User: The target is mannose-6-phosphate isomerase from Bacillota.

Target sequence: MIRKAIEMIVDVHSEFLGGKGTLVNTHFLDKQNSAGTGRLFVKSTLSPGSSIGYHTHKGDLEVYYILSGKALVSDNGKESILEAGDSIYTPNGSSHSIENVGEVDLEYVALILFDRESV

Starting minibinder: GKPYEYSTTITVPSDDNKEEIIEIISSVIAAADKAMEKFKDNPSLFNQFAKSKPVLIKIAKEKLKLAGGSLKDLKKVEPNPLYYKIKVEKLQ

Predicted structure:
Amino acid sequence: MIRKAIEMIVDVHSEFLGGKGTLVNTHFLDKQNSAGTGRLFVKSTLSPGSSIGYHTHKGDLEVYYILSGKALVSDNGKESILEAGDSIYTPNGSSHSIENVGEVDLEYVALILFDRESV
Amino acid sequence: GKPYEYSTTITVPSDDNKEEIIEIISSVIAAADKAMEKFKDNPSLFNQFAKSKPVLIKIAKEKLKLAGGSLKDLKKVEPNPLYYKIKVEKLQ
Repeated sequence: MIRKAIEMIVDVHSEFLGGKGTLVNTHFLDKQNSAGTGRLFVKSTLSPGSSIGYHTHKGDLEVYYILSGKALVSDNGKESILEAGDSIYTPNGSSHSIENVGEVDLEYVALILFDRESV
Repeated sequence: GKPYEYSTTITVPSDDNKEEIIEIISSVIAAADKAMEKFKDNPSLFNQFAKSKPVLIKIAKEKLKLAGGSLKDLKKVEPNPLYYKIKVEKLQ
């Protein structure tokens, strides 16, 4: 199944999970088509200064892979700067946040898979 | 934190029909405007819809361009929930 960019579902969140500004998700795979393996496979866009608030994963894991821009991430409270080609893996039970600390849009891939060992 | 979490979802059917996409995007923008009016007495929700509207316009411009259209083609229409979903949840 080919999905062109115009066909992709887009959602827009403000101050997501206690964050700042605006998060845009462009869905490669919606939850209904994930065959129960996960719940999120998107390109995420955060405008300058926007963020996803610090939160804990319960029953799932998440990976961010940075496509462009400059991210400040928290990995269980340990902060790091990520740029294109960098990634962060948050296993089940761990916490994270991401903020665009650059002057251009931060674009990254986000993937949430269900943790089969906890299910 | 804020008393509500909300999101907006834009759905464009699998189609390269320019006129249909114009109608869909026009209804998305109309829904954002109607949400701002509906929640004008709730500063938290009003501000969040007001912040998201420029982002929705940017997305609409990009999708219209892919279909060979522009923002000049937009029409006054009623909101259509098939193309624009608003989710508002009160935070615990």

All structures and binding outcomes here are computer predictions, not measurements.

The first candidate changes binder Lys63 to Ile. The lysine hydrogen-bonds to the backbone of target Ile6 and Met8. What happens?

Model: The change is predicted to be harmful, and no reliable bound arrangement emerges. Isoleucine's side chain cannot donate those hydrogen bonds, which probably matters. The starting design remains the current lead.

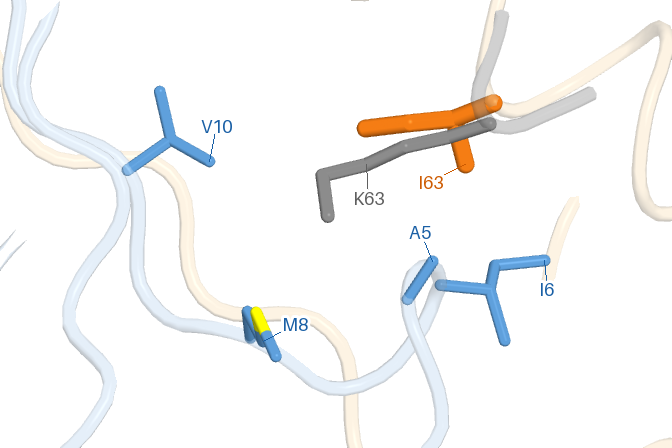
Binder Lys63 to Ile, with the old side chain gray, the new one orange, and target Ala5, Ile6, Met8 and Val10 blue. Each close-up shows one of several predicted models, with close polar atoms joined by dashes; the description keeps to bonds found in a majority of the models.

User: What about Asp16 to Lys, in a binder loop with no lasting target contact?

Model: That is a predicted gain, and it becomes the current lead. The lysine makes no stable contact either. Elsewhere, binder Gln48 gains a hydrogen bond to target Ser14, while binder Ser14 loses one to target Glu7. These contacts do not clearly explain the benefit.

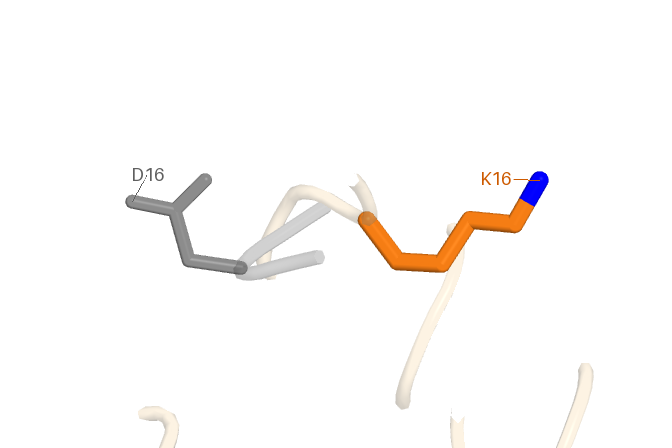
Binder Asp16 to Lys, with no target residue close enough to draw.

User: Val55, in the binder's second helix, rests against target Thr22. How does Val55 to Tyr fare?

Model: It is predicted to be very damaging. The binder can no longer be placed with confidence, perhaps because a large aromatic ring cannot fit where valine sat.

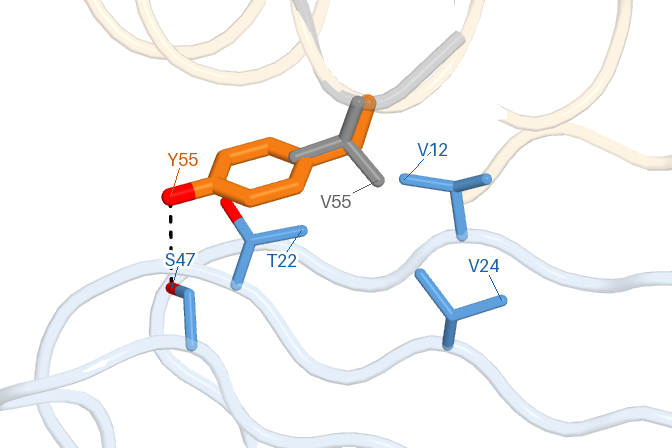
Binder Val55 to Tyr, with target Val12, Thr22, Val24 and Ser47.

User: On that helix, Ile59 touches target Val10 and Val24. And Ile59 to Leu?

Model: This brings a predicted loss. Leucine reaches both valines, but binder Gln48 loses its hydrogen bond to target Ser14. Different branching may alter how the helix sits, despite similar hydrophobicity.

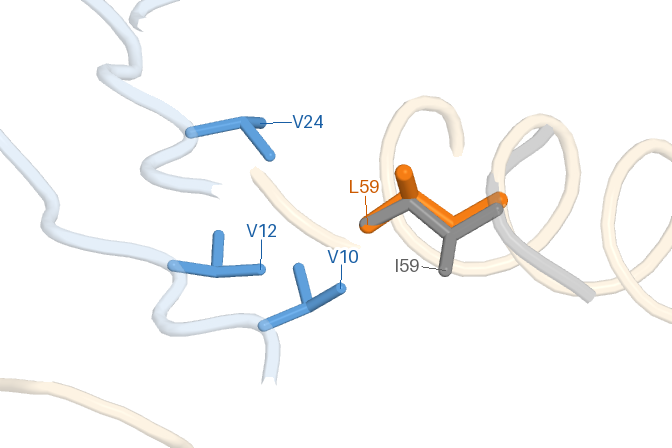
Binder Ile59 to Leu, with target Val10, Val12 and Val24.

User: Ile10, in the binder's first strand, shares a backbone hydrogen bond with target Val10. What does Ile10 to Trp do?

Model: It is predicted to be harmful. Tryptophan keeps the bond and leans against target Val10, while binder Thr11 meets target Ile9. The ring's bulk may cost more than these added contacts return.

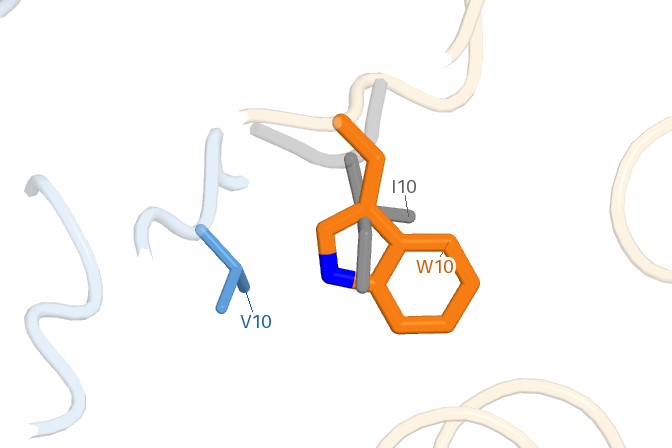
Binder Ile10 to Trp, beside target Val10.

User: And Lys85 to Thr, at a position in the binder's second strand that has no consistent target contact?

Model: The result is a predicted loss. Threonine does not engage the target either, so the interface offers no explanation.

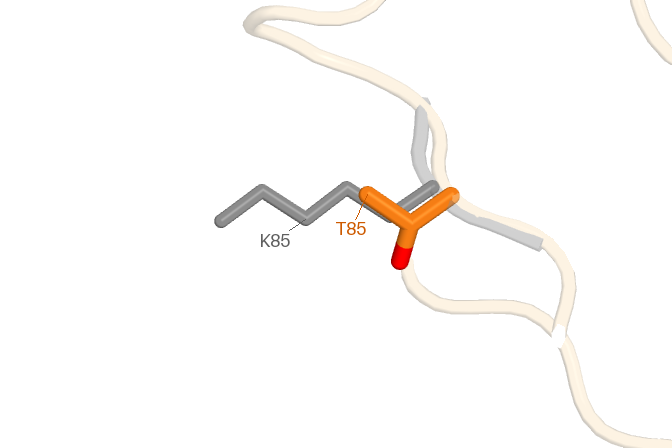
Binder Lys85 to Thr, with no target residue in drawing range.

User: Binder Tyr4 lies in a loop, also without a stable target contact. What follows from Tyr4 to Pro?

Model: A large predicted gain makes this the current lead. Proline nestles against target Glu15 and Gly18, and the binder shifts. Its Thr8 replaces its Tyr6 as the backbone partner of target Ser14, its Ser7 bonds to that same backbone, and its Thr9 meets target Asp11. Binder Glu5 and Ser7 leave target Phe16 and His13, respectively. Proline's rigidity may favor this new strand alignment.

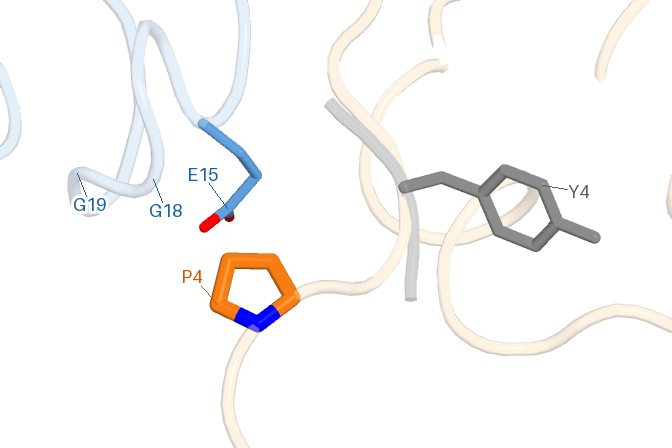
Binder Tyr4 to Pro, with the old binder overlaid on the new pose, near target Glu15, Gly18 and Gly19.

User: Binder loop residue Asp15 only grazes target Ile6 and Glu7. How about Asp15 to Pro?

Model: This is predicted to be advantageous and joins the current lead. Proline sits snugly against both residues. It may steady the loop while removing a negative charge near the target's glutamate.

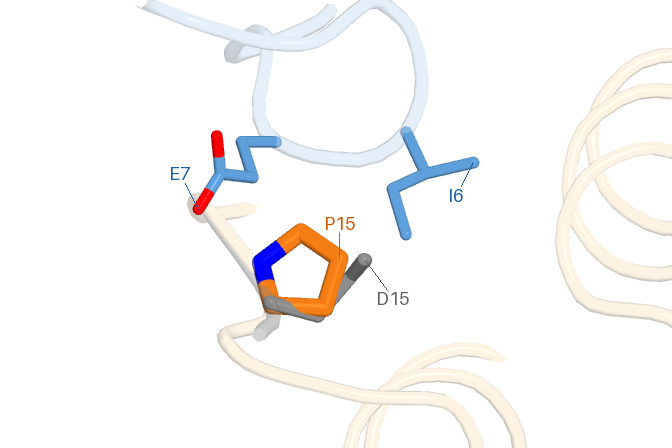
Binder Asp15 to Pro, with target Ile6 and Glu7.

User: Binder Lys63 now hydrogen-bonds to the backbone of target Ala5, Ile6 and Met8. What does Lys63 to Ile do in this setting?

Model: The predicted loss is large. Isoleucine touches target Ile6 but makes none of those bonds, and binder Ile59 loses contact with target Val10. Lysine's amino group probably caps the exposed carbonyls at the end of the target's short helix, which a hydrocarbon cannot do.

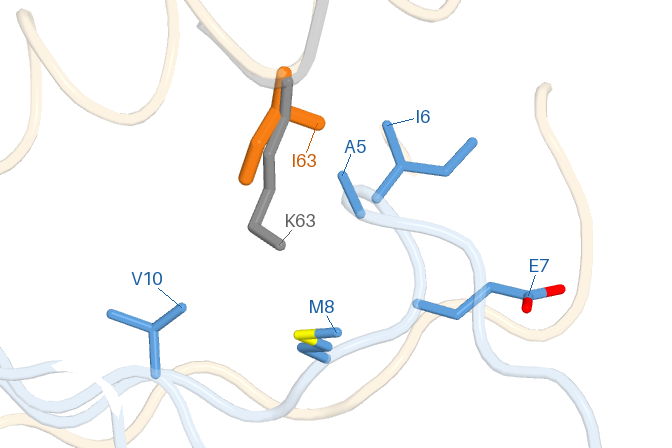
Binder Lys63 to Ile, with target Ala5, Ile6, Glu7, Met8 and Val10.

User: Lys58, on the same binder helix, forms a salt bridge with target Asp105. What about Lys58 to Arg?

Model: It is predicted to be tolerated, but is not carried forward. Arginine only brushes target Asp105, and binder Pro15 loses contact with target Glu7. The salt bridge therefore seems dispensable.

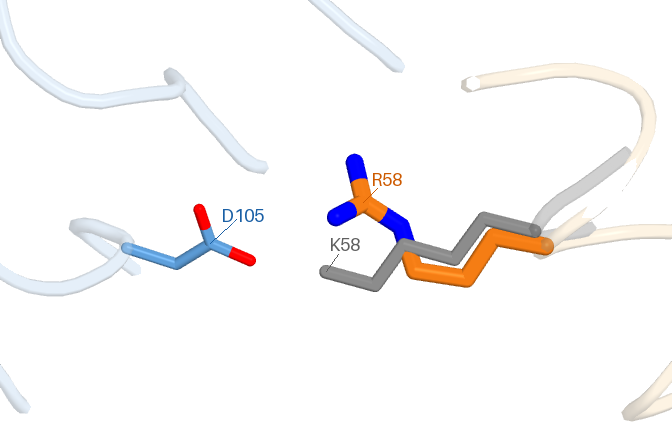
Binder Lys58 to Arg, near target Asp105.

User: Tyr6, in the binder's first strand, scarcely reaches target Glu15. How does Tyr6 to Lys compare?

Model: Predicted binding is about the same, so tyrosine stays. Lysine also only skims Glu15, forming no salt bridge. Binder Ser7 and Leu91 gain contacts with target Glu15 and Leu17, respectively, while binder Pro4 leaves target Gly18 and Ser7 loses its bond to target Ser14. These effects may cancel.

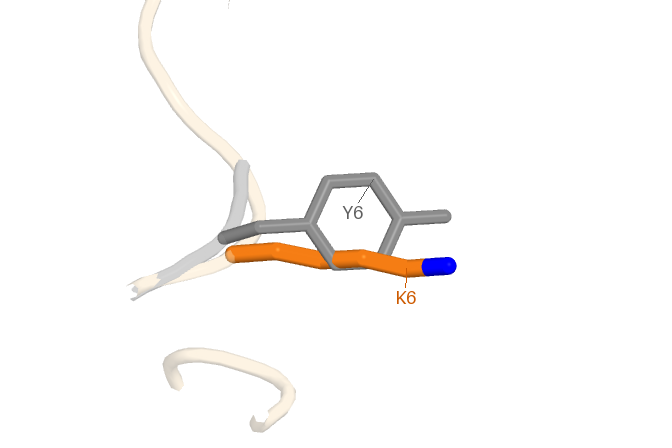
Binder Tyr6 to Lys, with no target residue near enough to show.

User: And Pro13 to Trp, where the binder's loop lightly touches target Ile9?

Model: The change is predicted to be harmless, leaving the current lead in place. Tryptophan hardly engages Ile9 either, although binder Lys63 gains packing against target Ile6. The ring probably adds little buried surface.

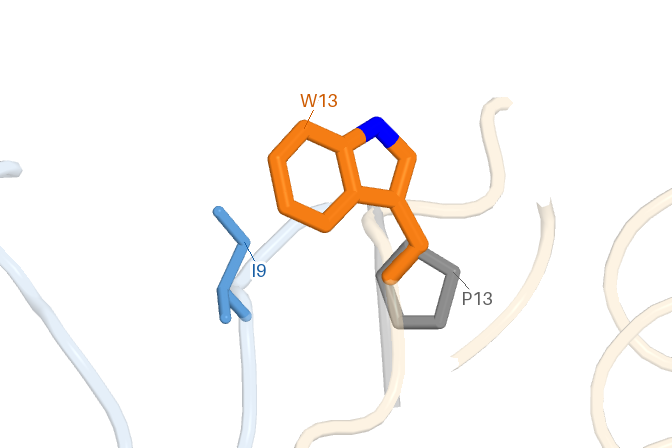
Binder Pro13 to Trp, beside target Ile9.

User: Binder strand residue Thr9 lies against target Asp11 and His13, hydrogen-bonding to the latter. What happens with Thr9 to His?

Model: That is predicted to be damaging. Histidine touches both residues, but its hydrogen bond goes to Asp11. Threonine's compact shape and bond to His13 may suit this spot better.

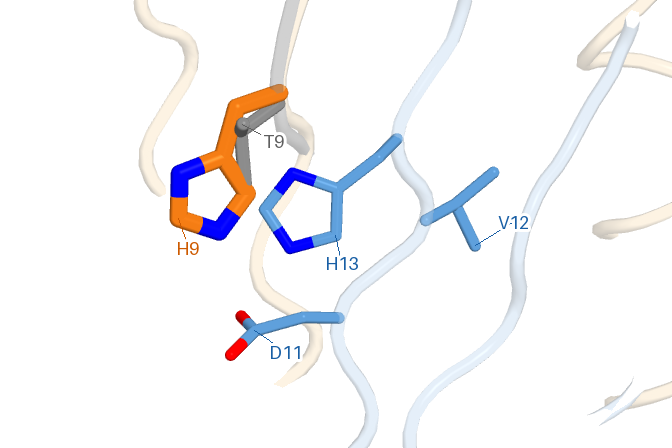
Binder Thr9 to His, with target Asp11, Val12 and His13.

User: Returning to binder Tyr6 and its faint contact with target Glu15, what about Tyr6 to Phe?

Model: It is predicted to be neutral and is not kept. Phenylalanine makes the same marginal contact. Together with the lysine candidate, this suggests the side chain matters little here.

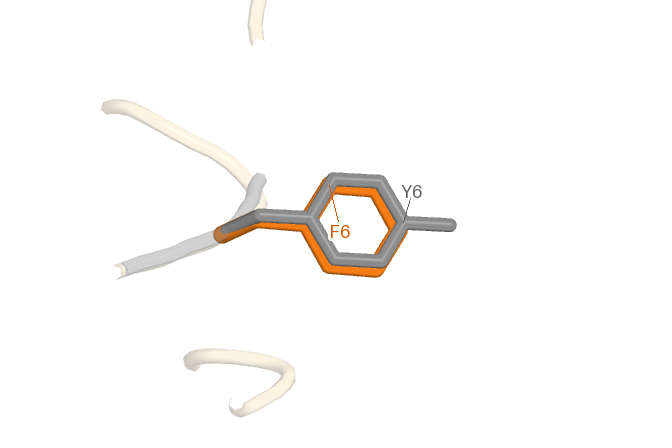
Binder Tyr6 to Phe, with no target residue close enough to appear.

User: Binder strand residue Thr11 hydrogen-bonds to target Asp11. How does Thr11 to Trp turn out?

Model: It gives a predicted loss. Tryptophan lies against Asp11 without the bond, and binder Thr9 loses its contact there. Binder Val12 gains packing against target Val10, as do binder Lys63 and Ala67 against target Ile6, but this apparently cannot replace the polar interaction.

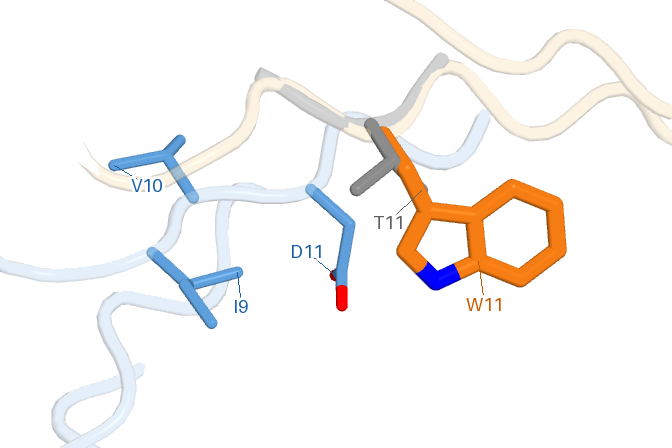
Binder Thr11 to Trp, with target Ile9, Val10 and Asp11.

User: In the current lead, the backbone of binder Ile10 pairs with target Val12. What about Ile10 to Arg?

Model: This is predicted to be severely harmful. The backbone bond survives, but binder Val55 loses contact with target Val12. A long, charged side chain may disturb the hydrophobic packing nearby. Tryptophan also fared worse in the earlier alignment, suggesting that this position needs something both nonpolar and modest in size.

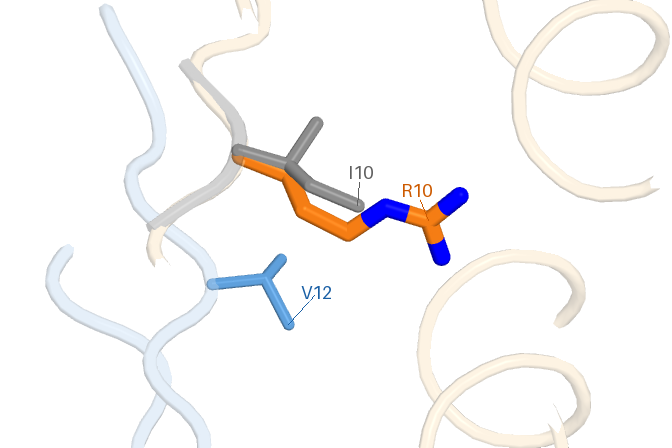
Binder Ile10 to Arg, beside target Val12.

User: Binder loop residue Ser14 hydrogen-bonds to the backbone of target Glu7. What does Ser14 to Lys do?

Model: It is predicted to be tolerated, and the current lead stands. Lysine touches target Ile9 and forms a salt bridge with target Asp30, but approaches the positively charged target Arg3. Binder Val12 gains packing against target Val10, while binder Pro15 leaves target Ile6. The benefits and costs plausibly balance.

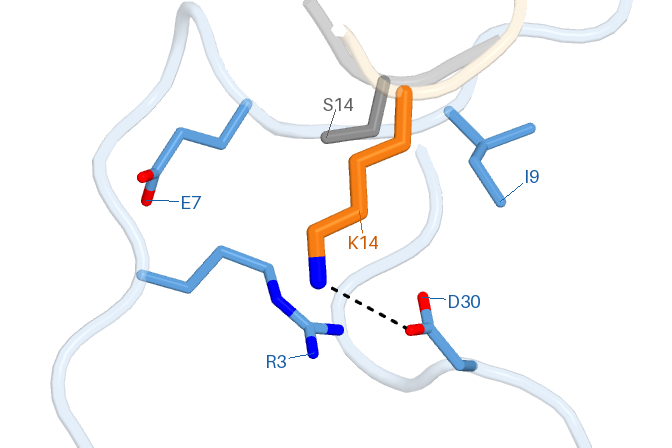
Binder Ser14 to Lys, with target Arg3, Glu7, Ile9 and Asp30.

User: Which candidate ranks highest overall?

Model: The one combining Asp16 to Lys, Tyr4 to Pro and Asp15 to Pro. Its predicted binding is far better than the starting design's, and its interface is modelled with confidence.

Its sequence is: GKPPEYSTTITVPSPKNKEEIIEIISSVIAAADKAMEKFKDNPSLFNQFAKSKPVLIKIAKEKLKLAGGSLKDLKKVEPNPLYYKIKVEKLQ

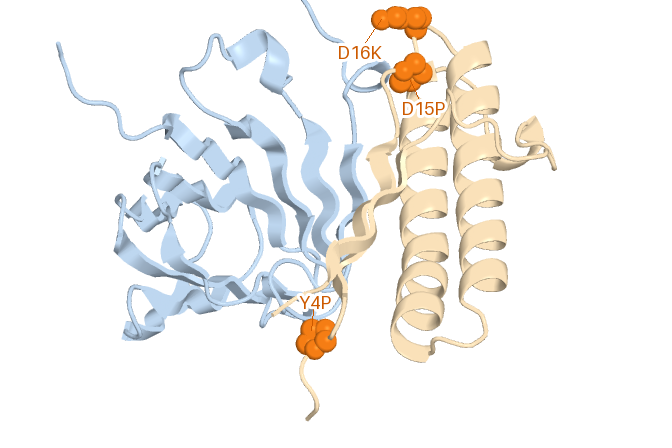
The whole final complex, with the target pale blue, the binder pale orange and side chains that differ from the start as orange spheres.

User: What does this target want from a binder?

Model: The predictions favor a strand whose Thr8, Ile10 and Val12 pair with the backbone of target Ser14, Val12 and Val10, respectively. Along it, they prefer small hydrogen-bonding side chains at binder positions 9 and 11 and a medium-sized hydrophobic one at 10. Prolines at binder positions 4 and 15 flank the strand, meeting target Glu15 and Gly18 at one end and target Ile6 and Glu7 at the other.

On the binder's second helix, they favor compact Val55 against target Val12 and Thr22, beta-branched Ile59 against target Val10, and Lys63 donating hydrogen bonds to the backbone around target Ile6. Binder positions 6, 13, 14 and 58 accept the substitutions tried, while lysines at 16 and 85 are preferred for reasons the contacts leave unclear.

The predictions argue against bulky rings at binder positions 9, 10, 11 and 55, arginine at 10, and trading Lys63's hydrogen bonds for hydrophobic contact.